Student: A phenylalanine sits among greasy side chains and arginines at this site on the proteolytic domain of the mitochondrial Lon protease homolog from Caenorhabditis briggsae.

The target is: VTPPGVIMGLAWTAMGGSALYIETVLKRPVDVTSDKDGSIETTGNLGDVMKESVRTALTVSKGILAREQPDNKFFDKSHIHIHVPEGATPKDGPSAGVTLVSSLLSLALNRPVVQDMAMTGEISLTGKVLPVGGIREKIIAARRVGAKRVFLPAENRRDFDDLPEFMKSELDIRFVSHYDELYEHLFQ

The starting minibinder is: MTRLERLKKAFKIALKALDKDFEGQASFVEESLELVREEYEDDGEDDEDLEEMLDYLDEMEDLLEDDDEDASFDAFFDYGEVYERYLKQ

Co-folded model of the target and the binder:
């Protein structure tokens, strides 16, 4: 079982597919009585695309938390550190979006996820899960690390279905089109 | 044993090299490689798919010898794609 805030993502790089953990942690205990705003720090030698993905993921995460737990001021009051491994510079743009949202929400809810699951997908400001590239390479990477459940964008169904059968067997693939669907799988 | 039976056996054996519950990954790859090589040599033809299968199995063996298990794991899927392409013809 991974700690809250630690989510396995799937990336597609020049070296092929990679499974890697995006980590979020509190820098210090939450002080709900403080008048001061929280903060976010990021590390991992991030490029501009990933930096924008973090901003988008934060906005989406705040909206979801406000809806699910209206009195929870976690994002307003917390000092958070996000680390994105350097090998997460994907060829297919901001495919770590759903992983970042999941990492932030897992920390905010103080709820870990099951250790043997991984995910990939771009996230829009409205919570739509957008298709990504490198499905073949990402599936191979998930199998290499022993992931049993993989969340994929619904619009990538054909990319997955077109893979050879031996590559698809014994995996529990969940297709999602909106982050609310992923939220239900991860935190309900 | 027919060509197809030998190639299916080789694939099943190579698939065992991916199973983290089994020891002896290099032995499984070597056994699979021997089966495909025998078929290539018995046929006497220059079959491009068989040659490609041999190339990937050789790569897997070399990578395991260099202790690069992740790269060997990935090469299996290249071998598997050639194998399935061959079966579907």
């Amino acid at each position: 079982v991974t700690p809250p805030g630690v989510i396995m993502g799937l990336a597609w790089t020049a070296m092929g597919g990679s499974a890697l953990y995006i980590e979020t942690v509190l820098k210090r205990p939450v002080d709900v009585t403080s008048d001061k705003d929280g903060s976010i720090e990021t590390t991992g030698n991030l490029g501009d695309v990933m930096k924008e993905s973090v901003r988008t993921a934060l906005t989406v995460s705040k909206g979801i938390l406000a809806r699910e737990q209206p009195d929870n001021k976690f994002f307003d009051k917390s000092h958070i550190h996000i680390h994105v491994p350097e090998g997460a510079t994907p060829k297919d743009g901001p495919s770590a979006g759903v992983t970042l949202v999941s990492s932030l929400l897992s920390l905010a809810l103080n709820r870990p996820v099951v250790q043997d699951m991984a995910m990939t997908g771009e996230i829009s400001l409205t919570g739509k899960v957008l298709p990504v590239g490198g499905i073949r390479e990402k599936i191979i990477a998930a199998r290499r690390v022993g992931a049993k459940r993989v969340f994929l964008p619904a619009e990538n169904r054909r990319d997955f279905d077109d893979l050879p059968e031996f590559m698809k067997s014994e995996l529990d693939i969940r297709f999602v089109s909106h982050y609310d669907e992923l939220y239900e799988h991860l935190f309900q | 044993m027919t060509r197809l039976e030998r190639l299916k056996k080789a694939f099943k054996i190579a698939l065992k090299a991916l199973d983290k519950d089994f020891e002896g990954q290099a032995s499984f790859v070597e056994e699979s490689l021997e089966l495909v090589r025998e078929e290539y040599e018995d046929d006497g033809e220059d079959d491009e798919d068989l040659e490609e299968m041999l190339d990937y199995l050789d790569e897997m063996e070399d990578l395991l010898e260099d202790d690069d298990e992740d790269a060997s794991f990935d090469a299996f899927f290249d071998y598997g794609e050639v194998y399935e392409r061959y079966l579907k013809q």

How do they meet?

Tutor: That residue, target Phe166, touches binder Phe11 in helix 1 and Phe76, Phe77 and Glu84 in helix 4. The target also offers hydrophobic Ile140, Pro164 and Met167, acidic Glu165, and basic Arg136, Arg143 and Arg144. Every structure and change in binding here is a prediction, not a measurement.

Student: Call the best binder so far the template. What do the edits Glu41Ala and Phe73Ile do to it?

Tutor: The modelled interaction gets stronger, and both are kept. The binder shifts: position 73 in helix 4 leaves Arg143 and Arg144 for Arg136 and Ile140, while helix 1 brings Leu15, Leu18 and Asp19 against the target. Position 41 in helix 2 makes no lasting contact, so Ile73 is the likelier cause, though it is not isolated.

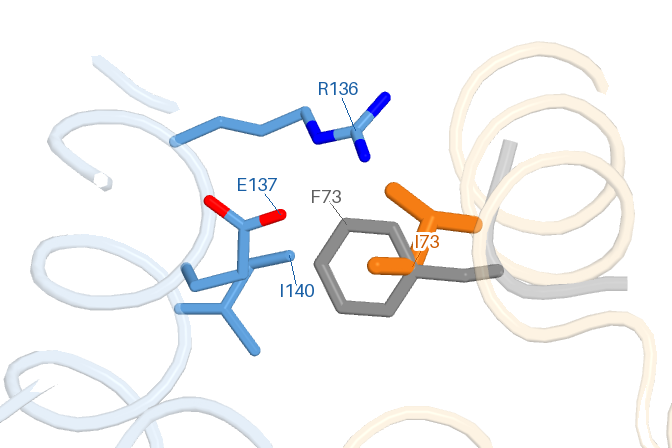
Phe73Ile, old binder overlaid on the new pose, with the old side chain gray, the new orange, and target Arg136, Glu137 and Ile140 blue. Throughout, dashed lines are the polar contacts of just the one model drawn; a bond that most other predictions lack is treated as absent in the text.

Student: What about Lys9Ala with Leu18Phe?

Tutor: This pair weakens the modelled interaction, so the template stays. Both lie in helix 1, where Leu18 rests on Ile140 and Lys9 has no stable target partner. The variant cannot be placed reliably, leaving the cause open.

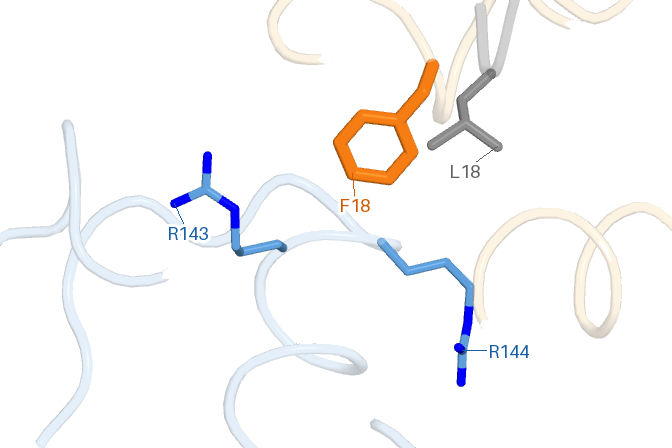
Leu18Phe, old binder overlaid on the new pose, with target Arg143 and Arg144.

Student: And Leu15Met?

Tutor: The modelled interaction is about unchanged, and the edit is dropped. Leucine lies against Arg143 and Arg144, whereas methionine only grazes them. New contacts, including a salt bridge from binder Glu69 to target Lys91, may compensate.

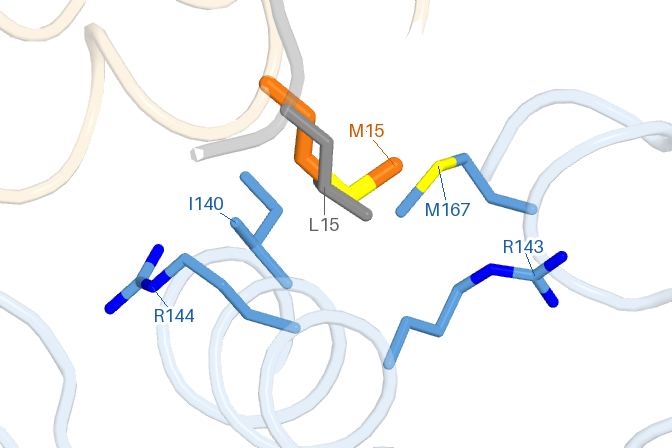
Leu15Met with target Ile140, Arg143, Arg144 and Met167.

Student: What does Leu18Phe do alone?

Tutor: It strengthens the modelled interaction and joins the template. Phe18 keeps Ile140, reaches Met167 and makes a backbone hydrogen bond to Arg144; the larger ring probably covers the hydrophobic patch better. As the pose shifts, binder Asp19 moves its salt bridge from Arg144 to Arg143, and binder Glu69 pairs with Arg144.

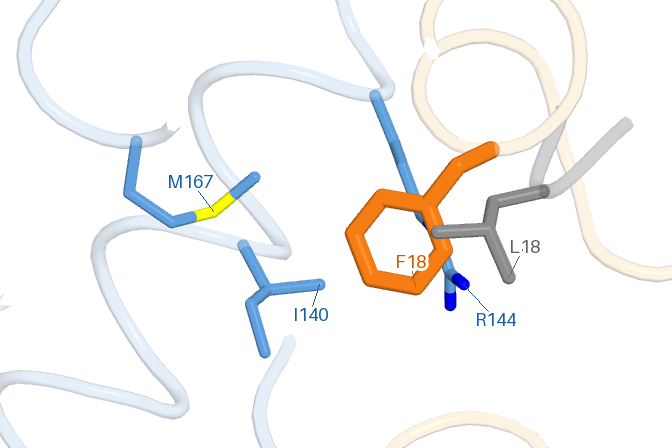
Leu18Phe, old binder overlaid on the new pose, with target Ile140, Arg144 and Met167.

Student: How about Leu15Met, Asp42Glu and Glu81Lys?

Tutor: The modelled interaction gets weaker, and none is kept. Met15 meets Phe166 and Lys81, in helix 4, meets Pro164, but binder Asp19 loses Arg143 and Phe77 loses Phe166. Loop position 42 stays out of the interface. Added positive charge may suit this arginine-rich site poorly.

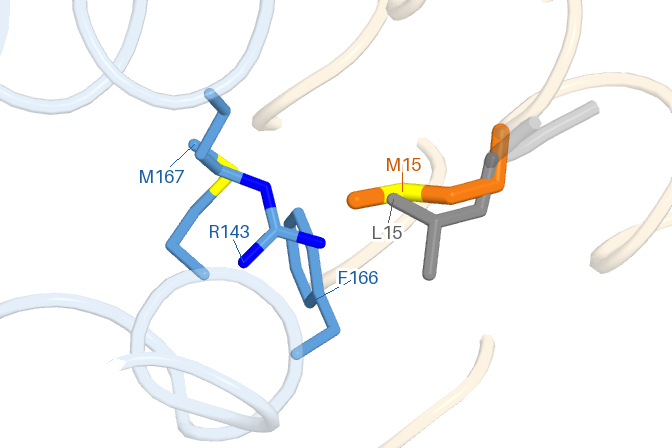
Leu15Met with target Arg143, Phe166 and Met167.

Student: Leu15Met with Asp21Pro?

Tutor: The modelled interaction holds about level, so the template stands. Met15 settles on Phe166, which leucine only brushes, while binder Glu84 loses its hydrogen bond to the Glu165 backbone, perhaps an even trade. Loop position 21 has no lasting contact either way.

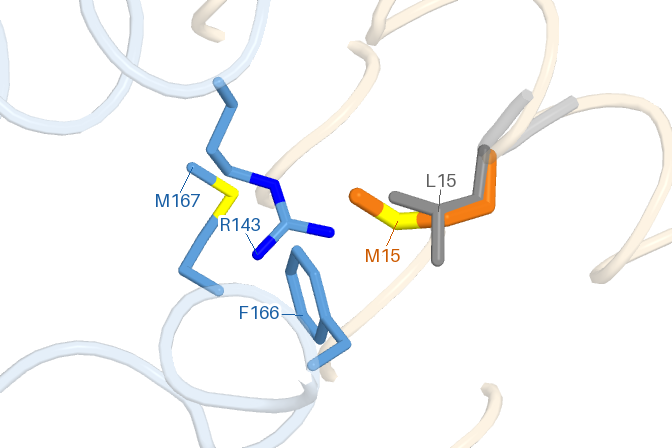
Leu15Met beside target Arg143, Phe166 and Met167.

Student: What follows from Lys9Glu, Asp19Asn and Ala41Glu?

Tutor: A weaker modelled interaction, so all are dropped. Asp19 lies against Arg143 and pairs with its charge, whereas neutral asparagine offers only a hydrogen bond. That plausibly explains the loss, since positions 9 and 41 make no steady contact, but this step cannot separate the three.

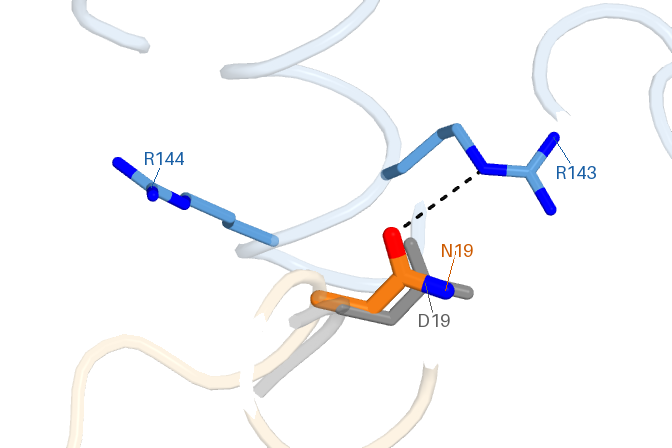
Asp19Asn with target Arg143 and Arg144.

Student: And Leu15Ile, Phe18Ile and Ile73Trp?

Tutor: The modelled interaction gets far weaker, and the template stays. No trustworthy pose emerges. Removing the ring that spans Ile140 and Met167 may hurt, as may bulky tryptophan or beta-branched isoleucines in a helix.

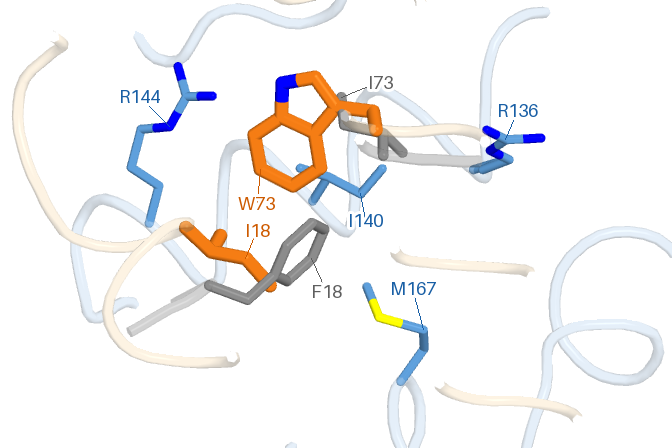
Phe18Ile and Ile73Trp with target Arg136, Ile140, Arg144 and Met167.

Student: What about Leu15Met with Gln25His?

Tutor: They weaken the modelled interaction greatly and are discarded. Gln25, in helix 2, only skims Arg144, and the variant's placement is too uncertain to explain the drop. Met15 is tolerated in other steps, which casts suspicion on histidine or the combination.

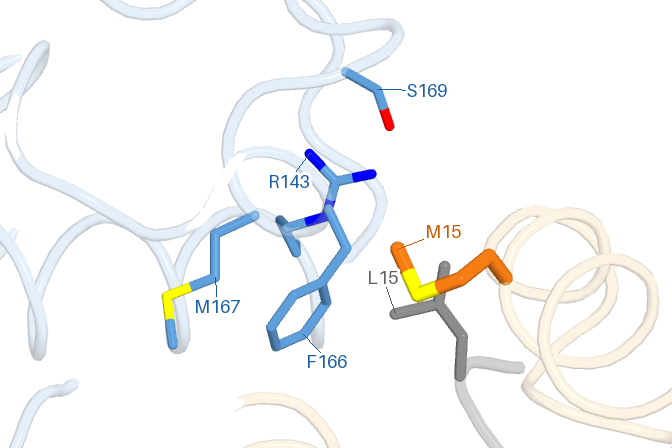
Leu15Met with target Arg143, Phe166, Met167 and Ser169.

Student: Gln25Tyr by itself?

Tutor: The modelled interaction gets weaker, so glutamine stays. Tyrosine finds no stable partner, and the binder shifts, moving Phe18 off Ile140 and Met167 onto Arg143 and breaking its hydrogen bond to Arg144. An edit at the rim can apparently unseat a central residue.

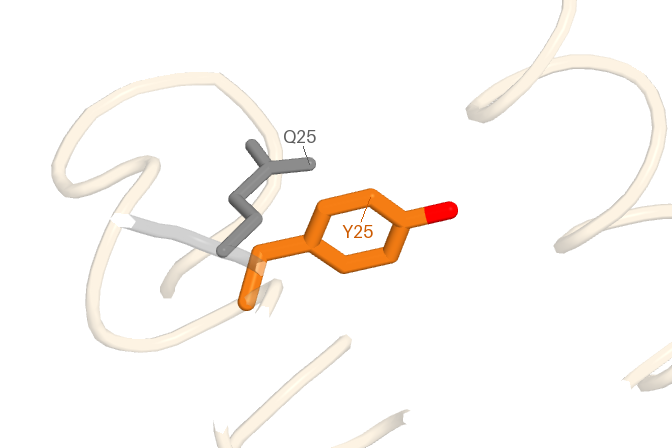
Gln25Tyr, old binder overlaid on the new pose, with no target residue near enough to draw.

Student: How do Phe18Gln, Lys20Trp and Glu84Lys fare?

Tutor: The modelled interaction is far weaker, and none carries forward. There is no dependable pose to read. The edits make a hydrophobic contact polar, enlarge a loop residue near Arg144, and reverse the charge of Glu84, which hydrogen-bonds to the backbone of Glu165 and Phe166. Any could contribute.

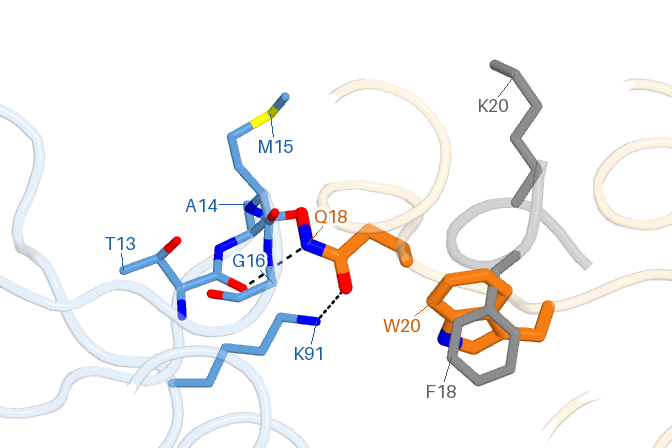
Phe18Gln and Lys20Trp, old binder overlaid on the new pose, with target Thr13, Ala14, Met15, Gly16 and Lys91.

Student: And Phe18Leu, Lys20Glu and Asp74Glu?

Tutor: These also leave the modelled interaction much weaker and are dropped. The pose is uncertain. Leucine undoes the earlier gain at 18, and lengthening Asp74 in helix 4 might disturb its salt bridge with Arg136, but Glu20 cannot be cleared either.

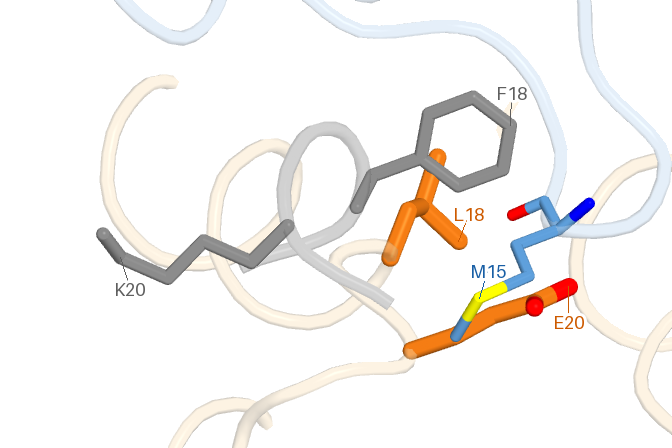
Phe18Leu and Lys20Glu, old binder overlaid on the new pose, with target Met15.

Student: What about Leu15Met, Asp21Pro and Asp58Glu?

Tutor: The modelled interaction gets slightly stronger, and all three enter the template. Binder Met15 rests on Phe166, while positions 21 and 58, the latter in helix 3, have no lasting target contact. The first two edits alone are about neutral, so the contacts do not explain this small gain.

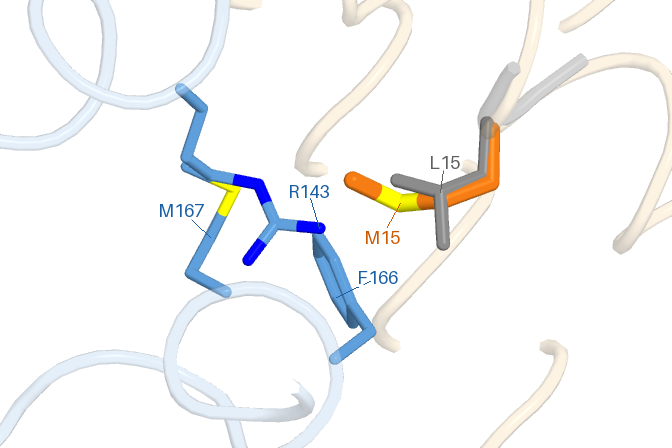
Leu15Met alongside target Arg143, Phe166 and Met167.

Student: Lys9Ala alone?

Tutor: It leaves the modelled interaction much the same and is not kept. Neither side chain engages the target steadily, so the earlier loss when it accompanies Leu18Phe remains unexplained.

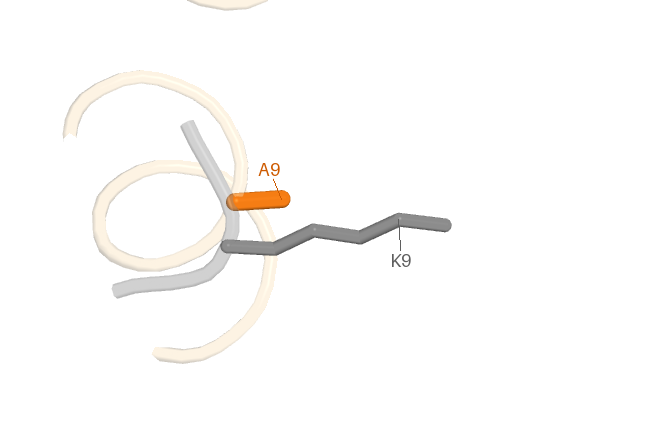
Lys9Ala, with no target residue near enough to draw.

Student: Glu61Gln with Glu81Lys?

Tutor: The modelled interaction weakens, and the template stands. Position 61 in helix 3 is outside the interface. Lys81 lies against Pro164, but binder Asp19 no longer rests on Arg143, nor Phe77 on Phe166.

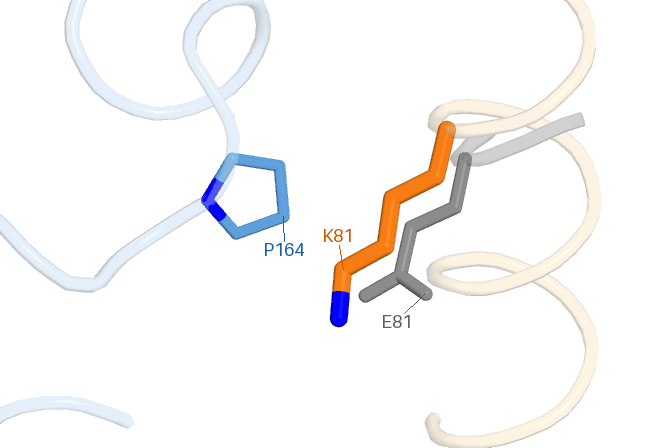
Glu81Lys with target Pro164.

Student: And Glu81Lys alone?

Tutor: The modelled interaction gets far weaker, so glutamate stays. Either residue only grazes Pro164 and Phe166. Binder Pro21 gains contact with Arg144, but Asp19 loses its packing against Arg143, as in every Lys81 variant. Charge reversal near a basic site may be costly even without close contact.

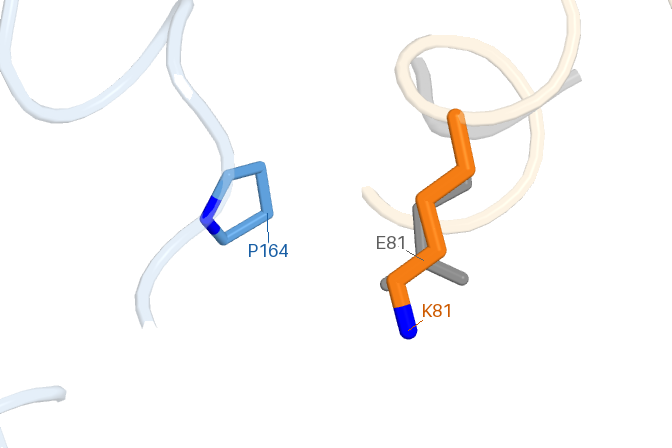
Glu81Lys beside target Pro164.

Student: Which design is best overall?

Tutor: The one carrying Leu15Met, Leu18Phe, Asp21Pro, Glu41Ala, Asp58Glu and Phe73Ile. Its modelled interaction is far stronger than the starting design's, with moderate confidence in the interface.

Its sequence is: MTRLERLKKAFKIAMKAFDKPFEGQASFVEESLELVREEYADDGEDDEDLEEMLDYLEEMEDLLEDDDEDASIDAFFDYGEVYERYLKQ

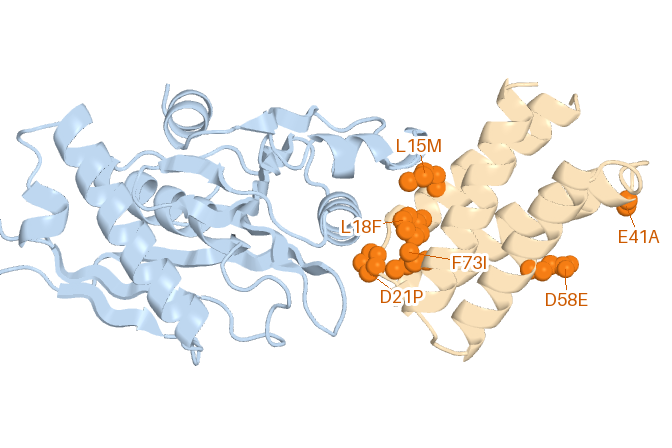
The final complex, target pale blue and binder pale orange, with side chains that differ from the start as orange spheres.

Student: What does this target want from a binder?

Tutor: The predictions favor a hydrophobic face built from helices 1 and 4. Binder Phe11, Met15, Phe76 and Phe77 surround target Phe166, while Phe18 and Phe77 cover Ile140 and Met167. The aromatic ring at 18 has the clearest support from a single edit.

They also favor acidic residues around that face: binder Asp19 for Arg143, Glu69 for Arg144, Asp74 for Arg136, and Glu84 for the Phe166 backbone. They disfavor lysine at 81 and tyrosine at 25. Combined edits suggest, less firmly, avoiding histidine at 25, a neutral residue at 19, and smaller or polar replacements for Phe18.